# Tuning a minibinder against an EthD domain protein

The target is a bacterial EthD domain-containing protein, and the binder is a helical minibinder of 78 residues.

Target sequence: MVKLIYCITKKAGLTDQEFFNYWETIHGPIGARIPHLRRLVQSHRLTVVGDAYPPDYDGMAELWFDDIEALFAARQSPEWKASNQDEANFIDHKKVAYFISEEHVILDDVKRNQ

Starting binder: GESPLAIERRETRAKLDDLLAKVRAEKDPKKKEEFKDELREAASALFSIRNAAKEEGEPVDESHPPSVDHLAHVLNNQ

In silico complex, binder last:
Amino acid sequence: MVKLIYCITKKAGLTDQEFFNYWETIHGPIGARIPHLRRLVQSHRLTVVGDAYPPDYDGMAELWFDDIEALFAARQSPEWKASNQDEANFIDHKKVAYFISEEHVILDDVKRNQ
Amino acid sequence: GESPLAIERRETRAKLDDLLAKVRAEKDPKKKEEFKDELREAASALFSIRNAAKEEGEPVDESHPPSVDHLAHVLNNQ
């Protein structure tokens, strides 16, 4: 499997609540229609009391595909174009980061029962 | 008269308002989800039109479209 990593910054003029609500309830389902997409996860920035440093981004999306061929096929789809066009409604594209990756699991203790 | 962008904004807002009513009224879960998908697309288009109007310096009625929080409420709870 391959994974697209996409870190994003809130567009000026939005509150945090507006940004996270739009991303989850409007943008997310538009993106979920992308063909060949196996998993779509959004990581929403938290405000953490005691964290001394401002975050570099306001969130991160992770998109899983079977392989590079599936990813490139998805990028040609009208659903990808629609998702990409919708980004202008809530993302500041001057402050984003993007790369294609391969996931290497070092520890997986999330599902452990005791 | 009215600019092409202002016409498009008005027509897209009317479509969004119609879809809000359809989501609220529809009892069939499958059809309701289809209306919700159309509502998301109309909302995306309407916000894009407002961004374009602002970039061209046209007056924008900030009370339209519905707030993001109102749209999120309808999409999550209707």
């Amino acid at each position: 499997m391959v994974k697209l990593i996409y870190c994003i910054t809130k567009k000026a003029g939005l509150t945090d609540q507006e940004f996270f609500n739009y991303w989850e309830t409007i943008h997310g389902p538009i993106g979920a229609r992308i063909p060949h997409l196996r998993r779509l996860v959004q990581s929403h920035r938290l405000t953490v009391v005691g964290d001394a440093y401002p975050p570099d981004y306001d969130g991160m999306a992770e998109l899983w595909f079977d392989d590079i061929e599936a990813l490139f096929a998805a990028r040609q789809s009208p659903e990808w174009k629609a998702s990409n066009q919708d980004e202008a409604n809530f993302i500041d594209h001057k402050k984003v980061a993007y790369f294609i990756s391969e996931e290497h699991v070092i520890l997986d203790d999330v599902k452990r029962n005791q | 008269g009215e600019s092409p962008l202002a016409i498009e904004r008005r027509e897209t807002r009317a479509k969004l308002d119609d879809l809000l009513a359809k989501v609220r009224a529809e009892k069939d879960p499958k059809k309701k989800e289809e209306f919700k998908d159309e509502l998301r697309e109309a909302a995306s288009a309407l916000f894009s039109i407002r961004n374009a109007a602002k970039e061209e310096g046209e007056p924008v009625d900030e009370s339209h479209p519905p707030s993001v929080d109102h749209l999120a409420h309808v999409l999550n709870n209707q």

The site is mostly helical. It runs along the target's Q17, E18, N21, Y22, T25, I26, P29, I30 and R33, and includes D86, A88, N89 and the loop residues K11 and L14. The binder meets it with helices 2 and 3.

Every structure and outcome here is computed, and none comes from an assay. Each candidate adds mutations to the incumbent, the best binder design so far, and is compared with it.

## 1. D69N

Q: Binder D69, on helix 3, rests against target Q17 and hydrogen-bonds to Q17 and N21. Would D69N bind better or worse than the incumbent?

A: Neither; predicted binding is about the same, so the incumbent stays. Asparagine keeps the Q17 packing and the N21 bond, suggesting that the charge and the Q17 bond are dispensable.

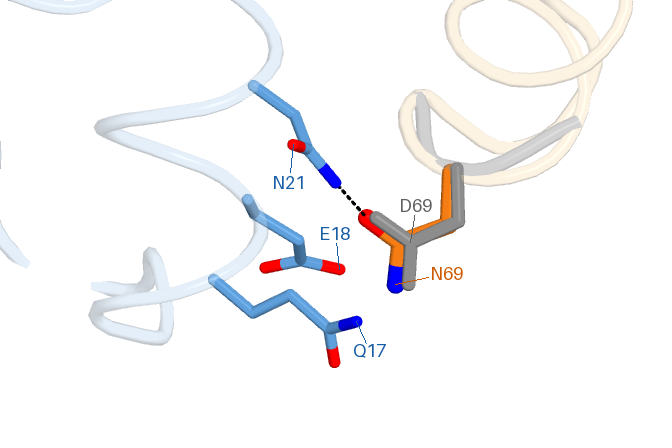
D69N is shown with the old side chain in gray, the new one in orange, and target Q17, E18 and N21 in blue. The close-ups each come from a single predicted structure, whose polar contacts are dashed; only those that persist from model to model count as bonds in the text.

## 2. R40F and A43F

Q: On helix 2, binder R40 hydrogen-bonds to the target's T25 backbone and lies across I26, P29 and I30. Binder A43 just grazes I26. What do R40F and A43F mean for engagement?

A: Probably much weaker engagement, with no reliable pose predicted. Phenylalanine cannot make arginine's hydrogen bond, and the rings may crowd the interface, but either mutation could be responsible.

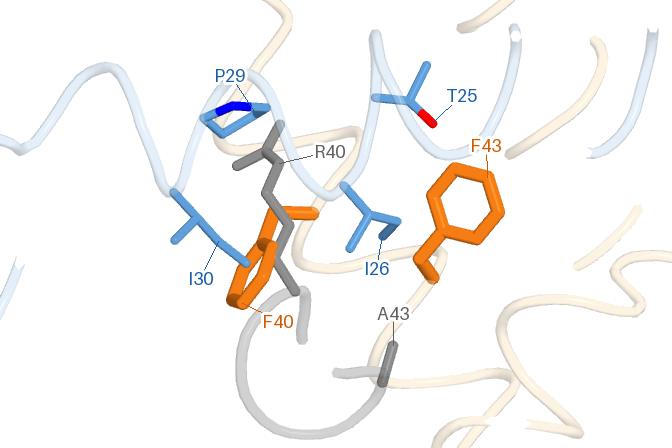
R40F and A43F are shown with target T25, I26, P29 and I30.

## 3. L71F and L75I

Q: On helix 3, binder L71 sits against target I26, and binder L75 against target T25. Is L71F with L75I a downgrade?

A: Yes, a large predicted downgrade, and the binder's placement becomes uncertain. Both positions remain hydrophobic, so shape may matter at one or both.

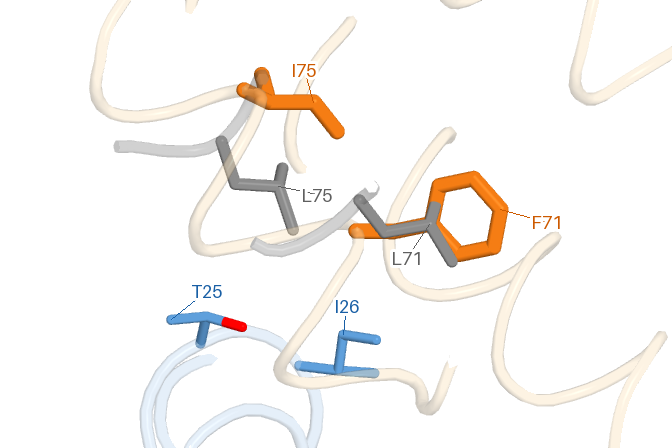
L71F and L75I are overlaid on the incumbent's pose beside target T25 and I26.

## 4. P59E and N76L

Q: Binder P59 lies in a loop without lasting target contact, while N76 on helix 3 brushes target T25. What are P59E and N76L likely to do to binding?

A: Diminish it sharply, according to the prediction. No dependable pose emerges, so contacts cannot explain the loss or assign it to either mutation.

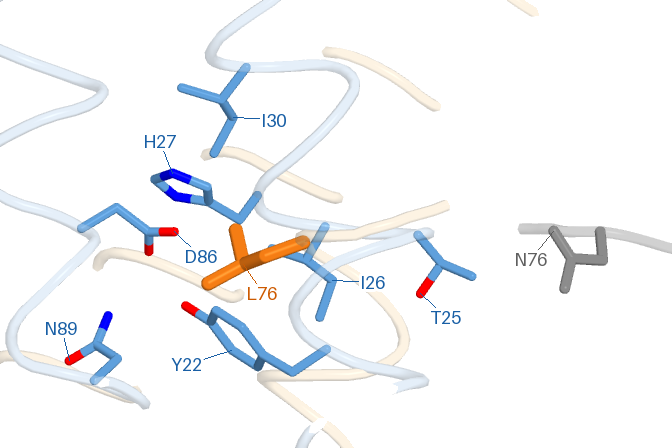
N76L is overlaid on the incumbent's pose with target Y22, T25, I26, H27, I30, D86 and N89.

## 5. R40Y

Q: Binder R40 bonds to the target's T25 backbone and covers I26, P29 and I30. Would skipping R40Y mean missing a better binder?

A: No, predicted binding declines steeply. Tyrosine still meets P29 and I30 but loses I26 and the backbone bond. Elsewhere, binder N51 loses its bond to target K11, and binder V68 and D69 stop packing against target E18 and Q17, respectively. The ring may unsettle how the whole binder sits.

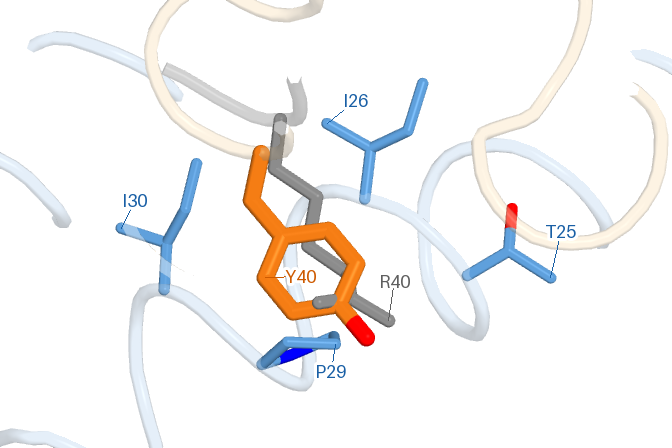
R40Y is shown with target T25, I26, P29 and I30.

## 6. R40M

Q: The same arginine offers the target both a polar tip and a long stem for packing. Would R40M bind better or worse?

A: Far worse, as modelled. Methionine preserves the packing on target I26, P29 and I30, and binder E41 and S48 even add contacts with target R33 and N89. However, the T25 backbone bond disappears, as does binder N51's bond to target K11. Packing alone appears insufficient at position 40.

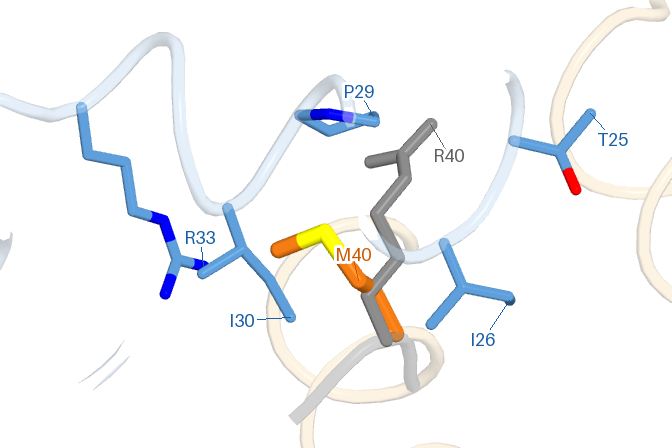
R40M is shown with target T25, I26, P29, I30 and R33.

## 7. D69H

Q: Binder D69 hydrogen-bonds to target Q17 and N21. How should D69H affect engagement?

A: Expect much weaker engagement. Histidine only skims Q17 and makes neither bond, and binder N51 loses its bond to target K11. Since asparagine is tolerated, this position probably needs a compact polar group that reaches N21.

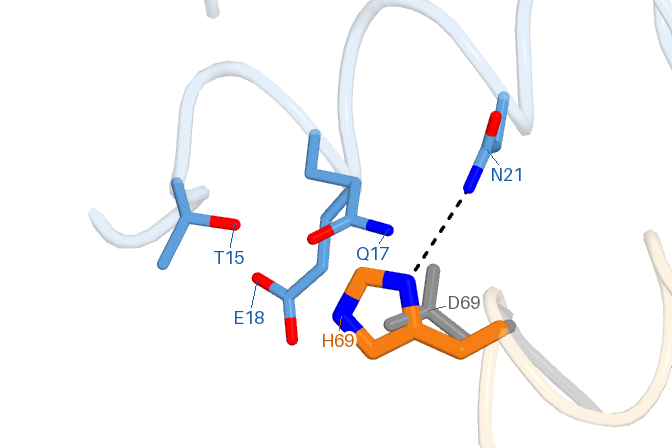
D69H is shown with target T15, Q17, E18 and N21.

## 8. S44K and N51Q

Q: On helix 2, binder S44 hydrogen-bonds to target D86 and, through its own backbone, to N89. Binder N51 bonds to target K11, N89 and the A88 backbone. Is S44K with N51Q a downgrade?

A: Yes, a severe one in the prediction, which cannot place the binder confidently. Longer side chains may overshoot this close polar network, though neither mutation is tested alone.

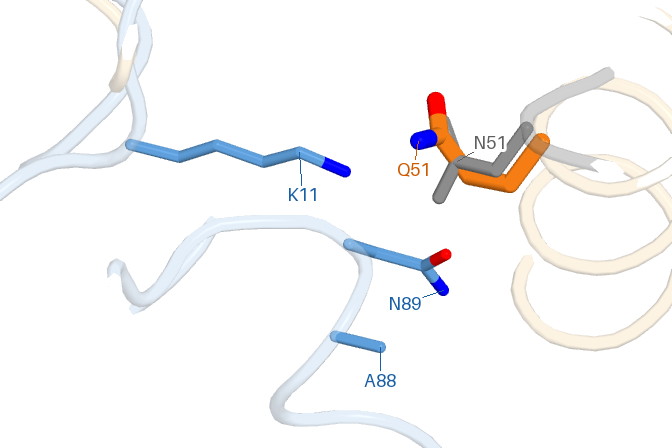
N51Q is overlaid on the incumbent's pose beside target K11, A88 and N89.

## 9. E41T and L75V

Q: Binder E41, on helix 2, forms a salt bridge with target R33, and binder L75 leans on target T25. What are E41T and L75V likely to do?

A: Greatly diminish predicted binding, leaving no trustworthy pose. Threonine removes the charge and valine shortens the hydrophobic reach, and either could matter.

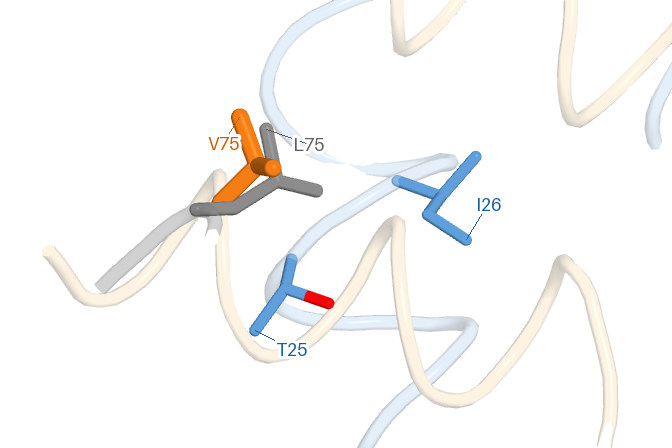
L75V is overlaid on the incumbent's pose beside target T25 and I26.

## 10. L71P and N76H

Q: Binder L71 contacts target I26, and binder N76 lightly touches target T25. Would dropping L71P with N76H cost us a better binder?

A: No, computed binding falls a long way, and the pose is unresolved. Proline may disrupt helix 3, although histidine's share is unknown.

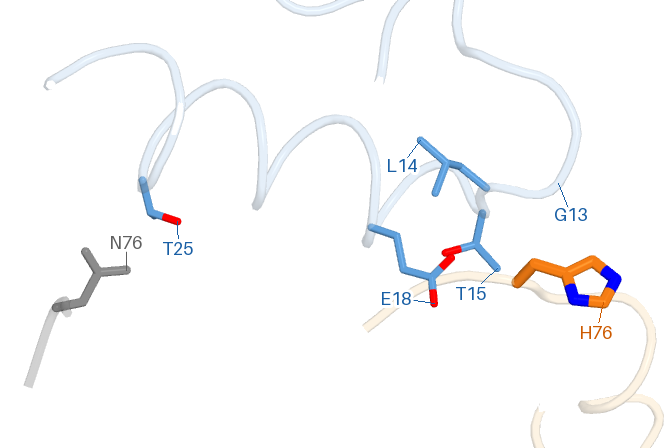
N76H is overlaid on the incumbent's pose with target G13, L14, T15, E18 and T25.

## 11. D69K and L71F

Q: Binder D69 bonds to target Q17 and N21, while binder L71 meets target I26. Would D69K with L71F bind better or worse?

A: Far worse by prediction, with no clear docking arrangement. Lysine may be too long for its polar partners. L71F also features in candidate 3's decline, but neither candidate isolates it.

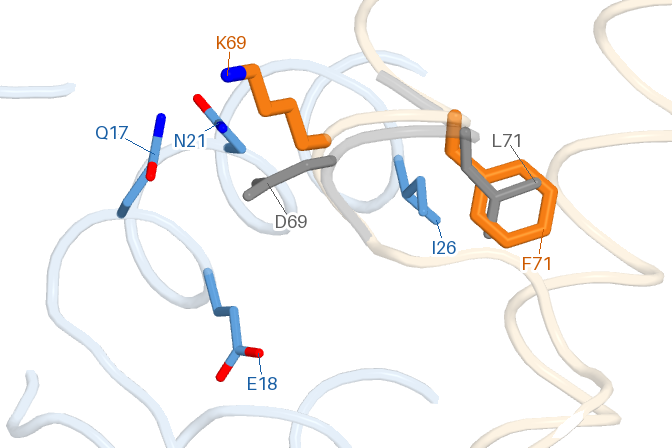
D69K and L71F are shown with target Q17, E18, N21 and I26.

## 12. F47L

Q: Binder F47, on helix 2, nestles against target Y22 and N89. What does F47L mean for engagement?

A: Probably far weaker engagement, as no convincing complex is predicted. Leucine is hydrophobic too, but it likely cannot replace the ring's broad, flat surface.

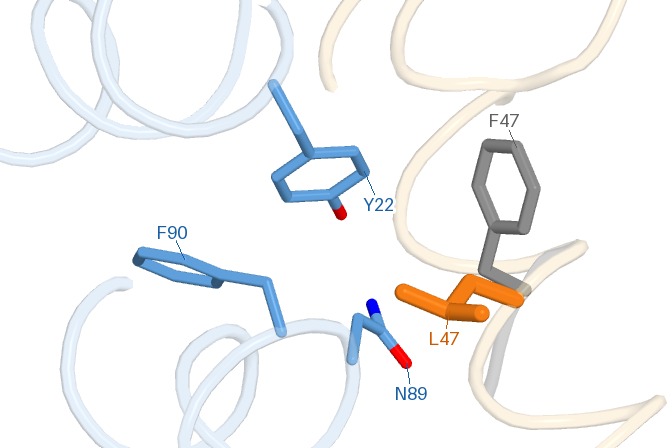
F47L is overlaid on the incumbent's pose beside target Y22, N89 and F90.

## 13. E41D

Q: Binder E41 pairs with the positive charge of target R33. Is E41D a downgrade?

A: No, it is a predicted upgrade and becomes the incumbent. Aspartate retains the salt bridge, and the backbone of binder D37 gains a hydrogen bond to R33. The shorter acid may draw that arginine closer to helix 2.

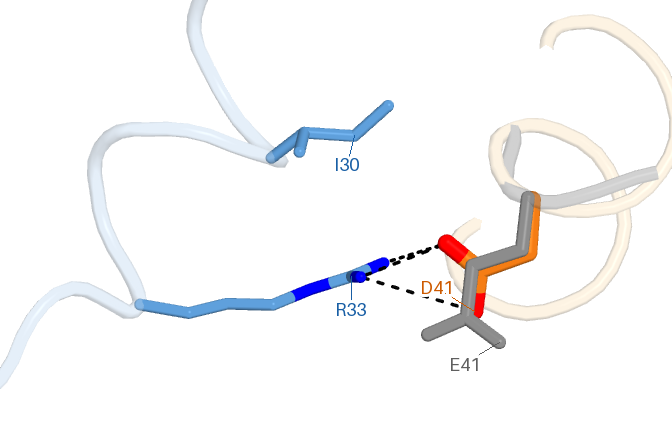
E41D is shown with target I30 and R33.

## 14. R24E

Q: Binder R24, on helix 1, makes no consistent target contact. What is R24E likely to do to binding?

A: Likely nothing; the prediction is about level, and the incumbent keeps R24. Glutamate makes no lasting contact either, which probably explains why the charge reversal is tolerated.

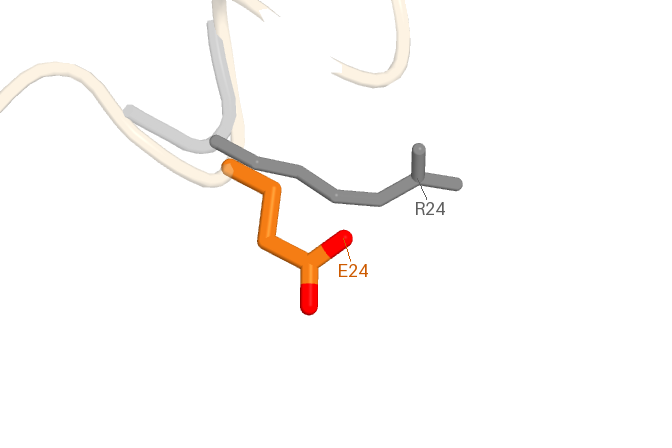
R24E is shown with no target residue near enough to draw.

## 15. D69N and N76L

Q: Binder D69 bonds to target Q17 and N21, and binder N76 hardly reaches target T25. Would passing over D69N with N76L mean missing a better binder?

A: No, modelled binding declines sharply. N69 keeps the Q17 packing and N21 bond, and L76 settles against T25. But the pose shifts, and binder R40 and V68 lose their packing on target I30 and N21, respectively. D69N alone is neutral in the starting design, so suspicion falls on N76L or the combination.

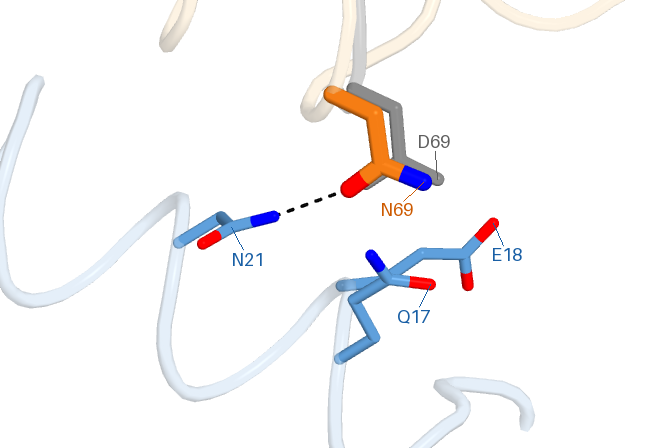
D69N is shown with target Q17, E18 and N21.

## 16. P65F and V68I

Q: Binder P65 is a loop residue with no stable target contact, and V68 on helix 3 sits against target E18, N21 and Y22. Would P65F with V68I bind better or worse?

A: Better, as predicted, and both join the incumbent. I68 packs against E18 and Y22, while F65 makes no stable contact. Binder N51 recovers the starting design's bond to the target's A88 backbone, although binder D69 now lies near the like-charged target E18. Isoleucine may fit better, or the altered loop may reseat the helices; the contacts do not settle which.

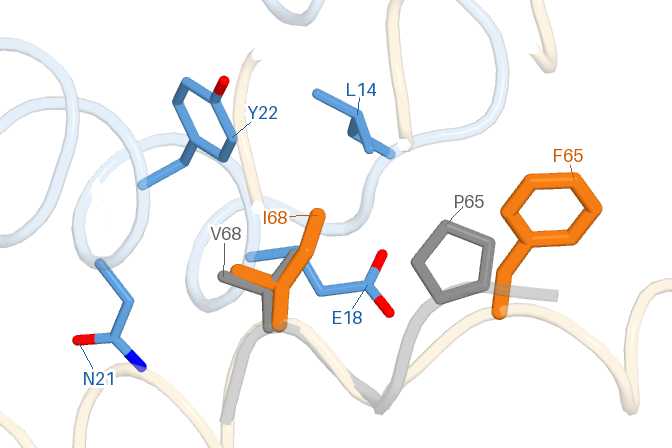
P65F and V68I are shown with target L14, E18, N21 and Y22.

## What this target wants

The best design carries E41D, P65F and V68I. It is predicted to bind far better than the start, with a confidently modelled interface.

Final binder: GESPLAIERRETRAKLDDLLAKVRAEKDPKKKEEFKDELRDAASALFSIRNAAKEEGEPVDESHFPSIDHLAHVLNNQ

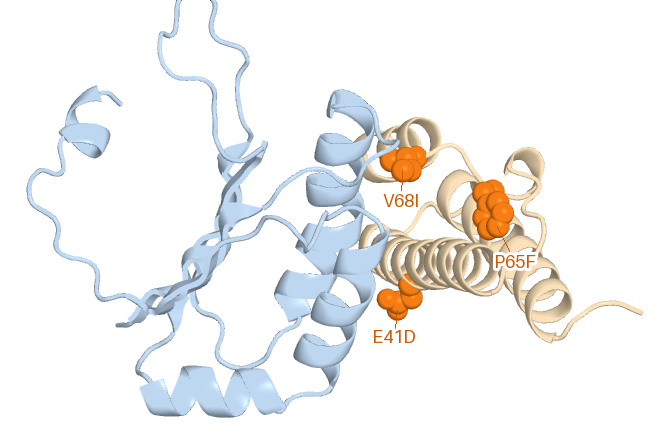
The final complex shows the target in pale blue, the binder in pale orange, and side chains that differ from the start as orange spheres.

On binder helix 2, the predictions favor arginine at 40, which combines hydrophobic packing with a bond to the target's T25 backbone, and phenylalanine at 47 against target Y22 and N89. They prefer a short acid at 41 for target R33, which also forms a salt bridge with binder D37 in the final design. Small polar residues at 44, 48 and 51 supply the hydrogen bonds around target N89 and appear worth keeping.

On helix 3, they favor aspartate or, in the starting design, asparagine at 69 to reach target N21. Binder I68, L71, A72 and L75 form an aliphatic face along the target helix, with I68 supported only in company with F65.

The predictions argue against trading away arginine's hydrogen bond at 40, shrinking 47 to leucine, or putting histidine at 69. More tentatively, because the evidence comes from paired mutations, they discourage lengthening 44 and 51, reshaping the leucines at 71 and 75, and replacing N76.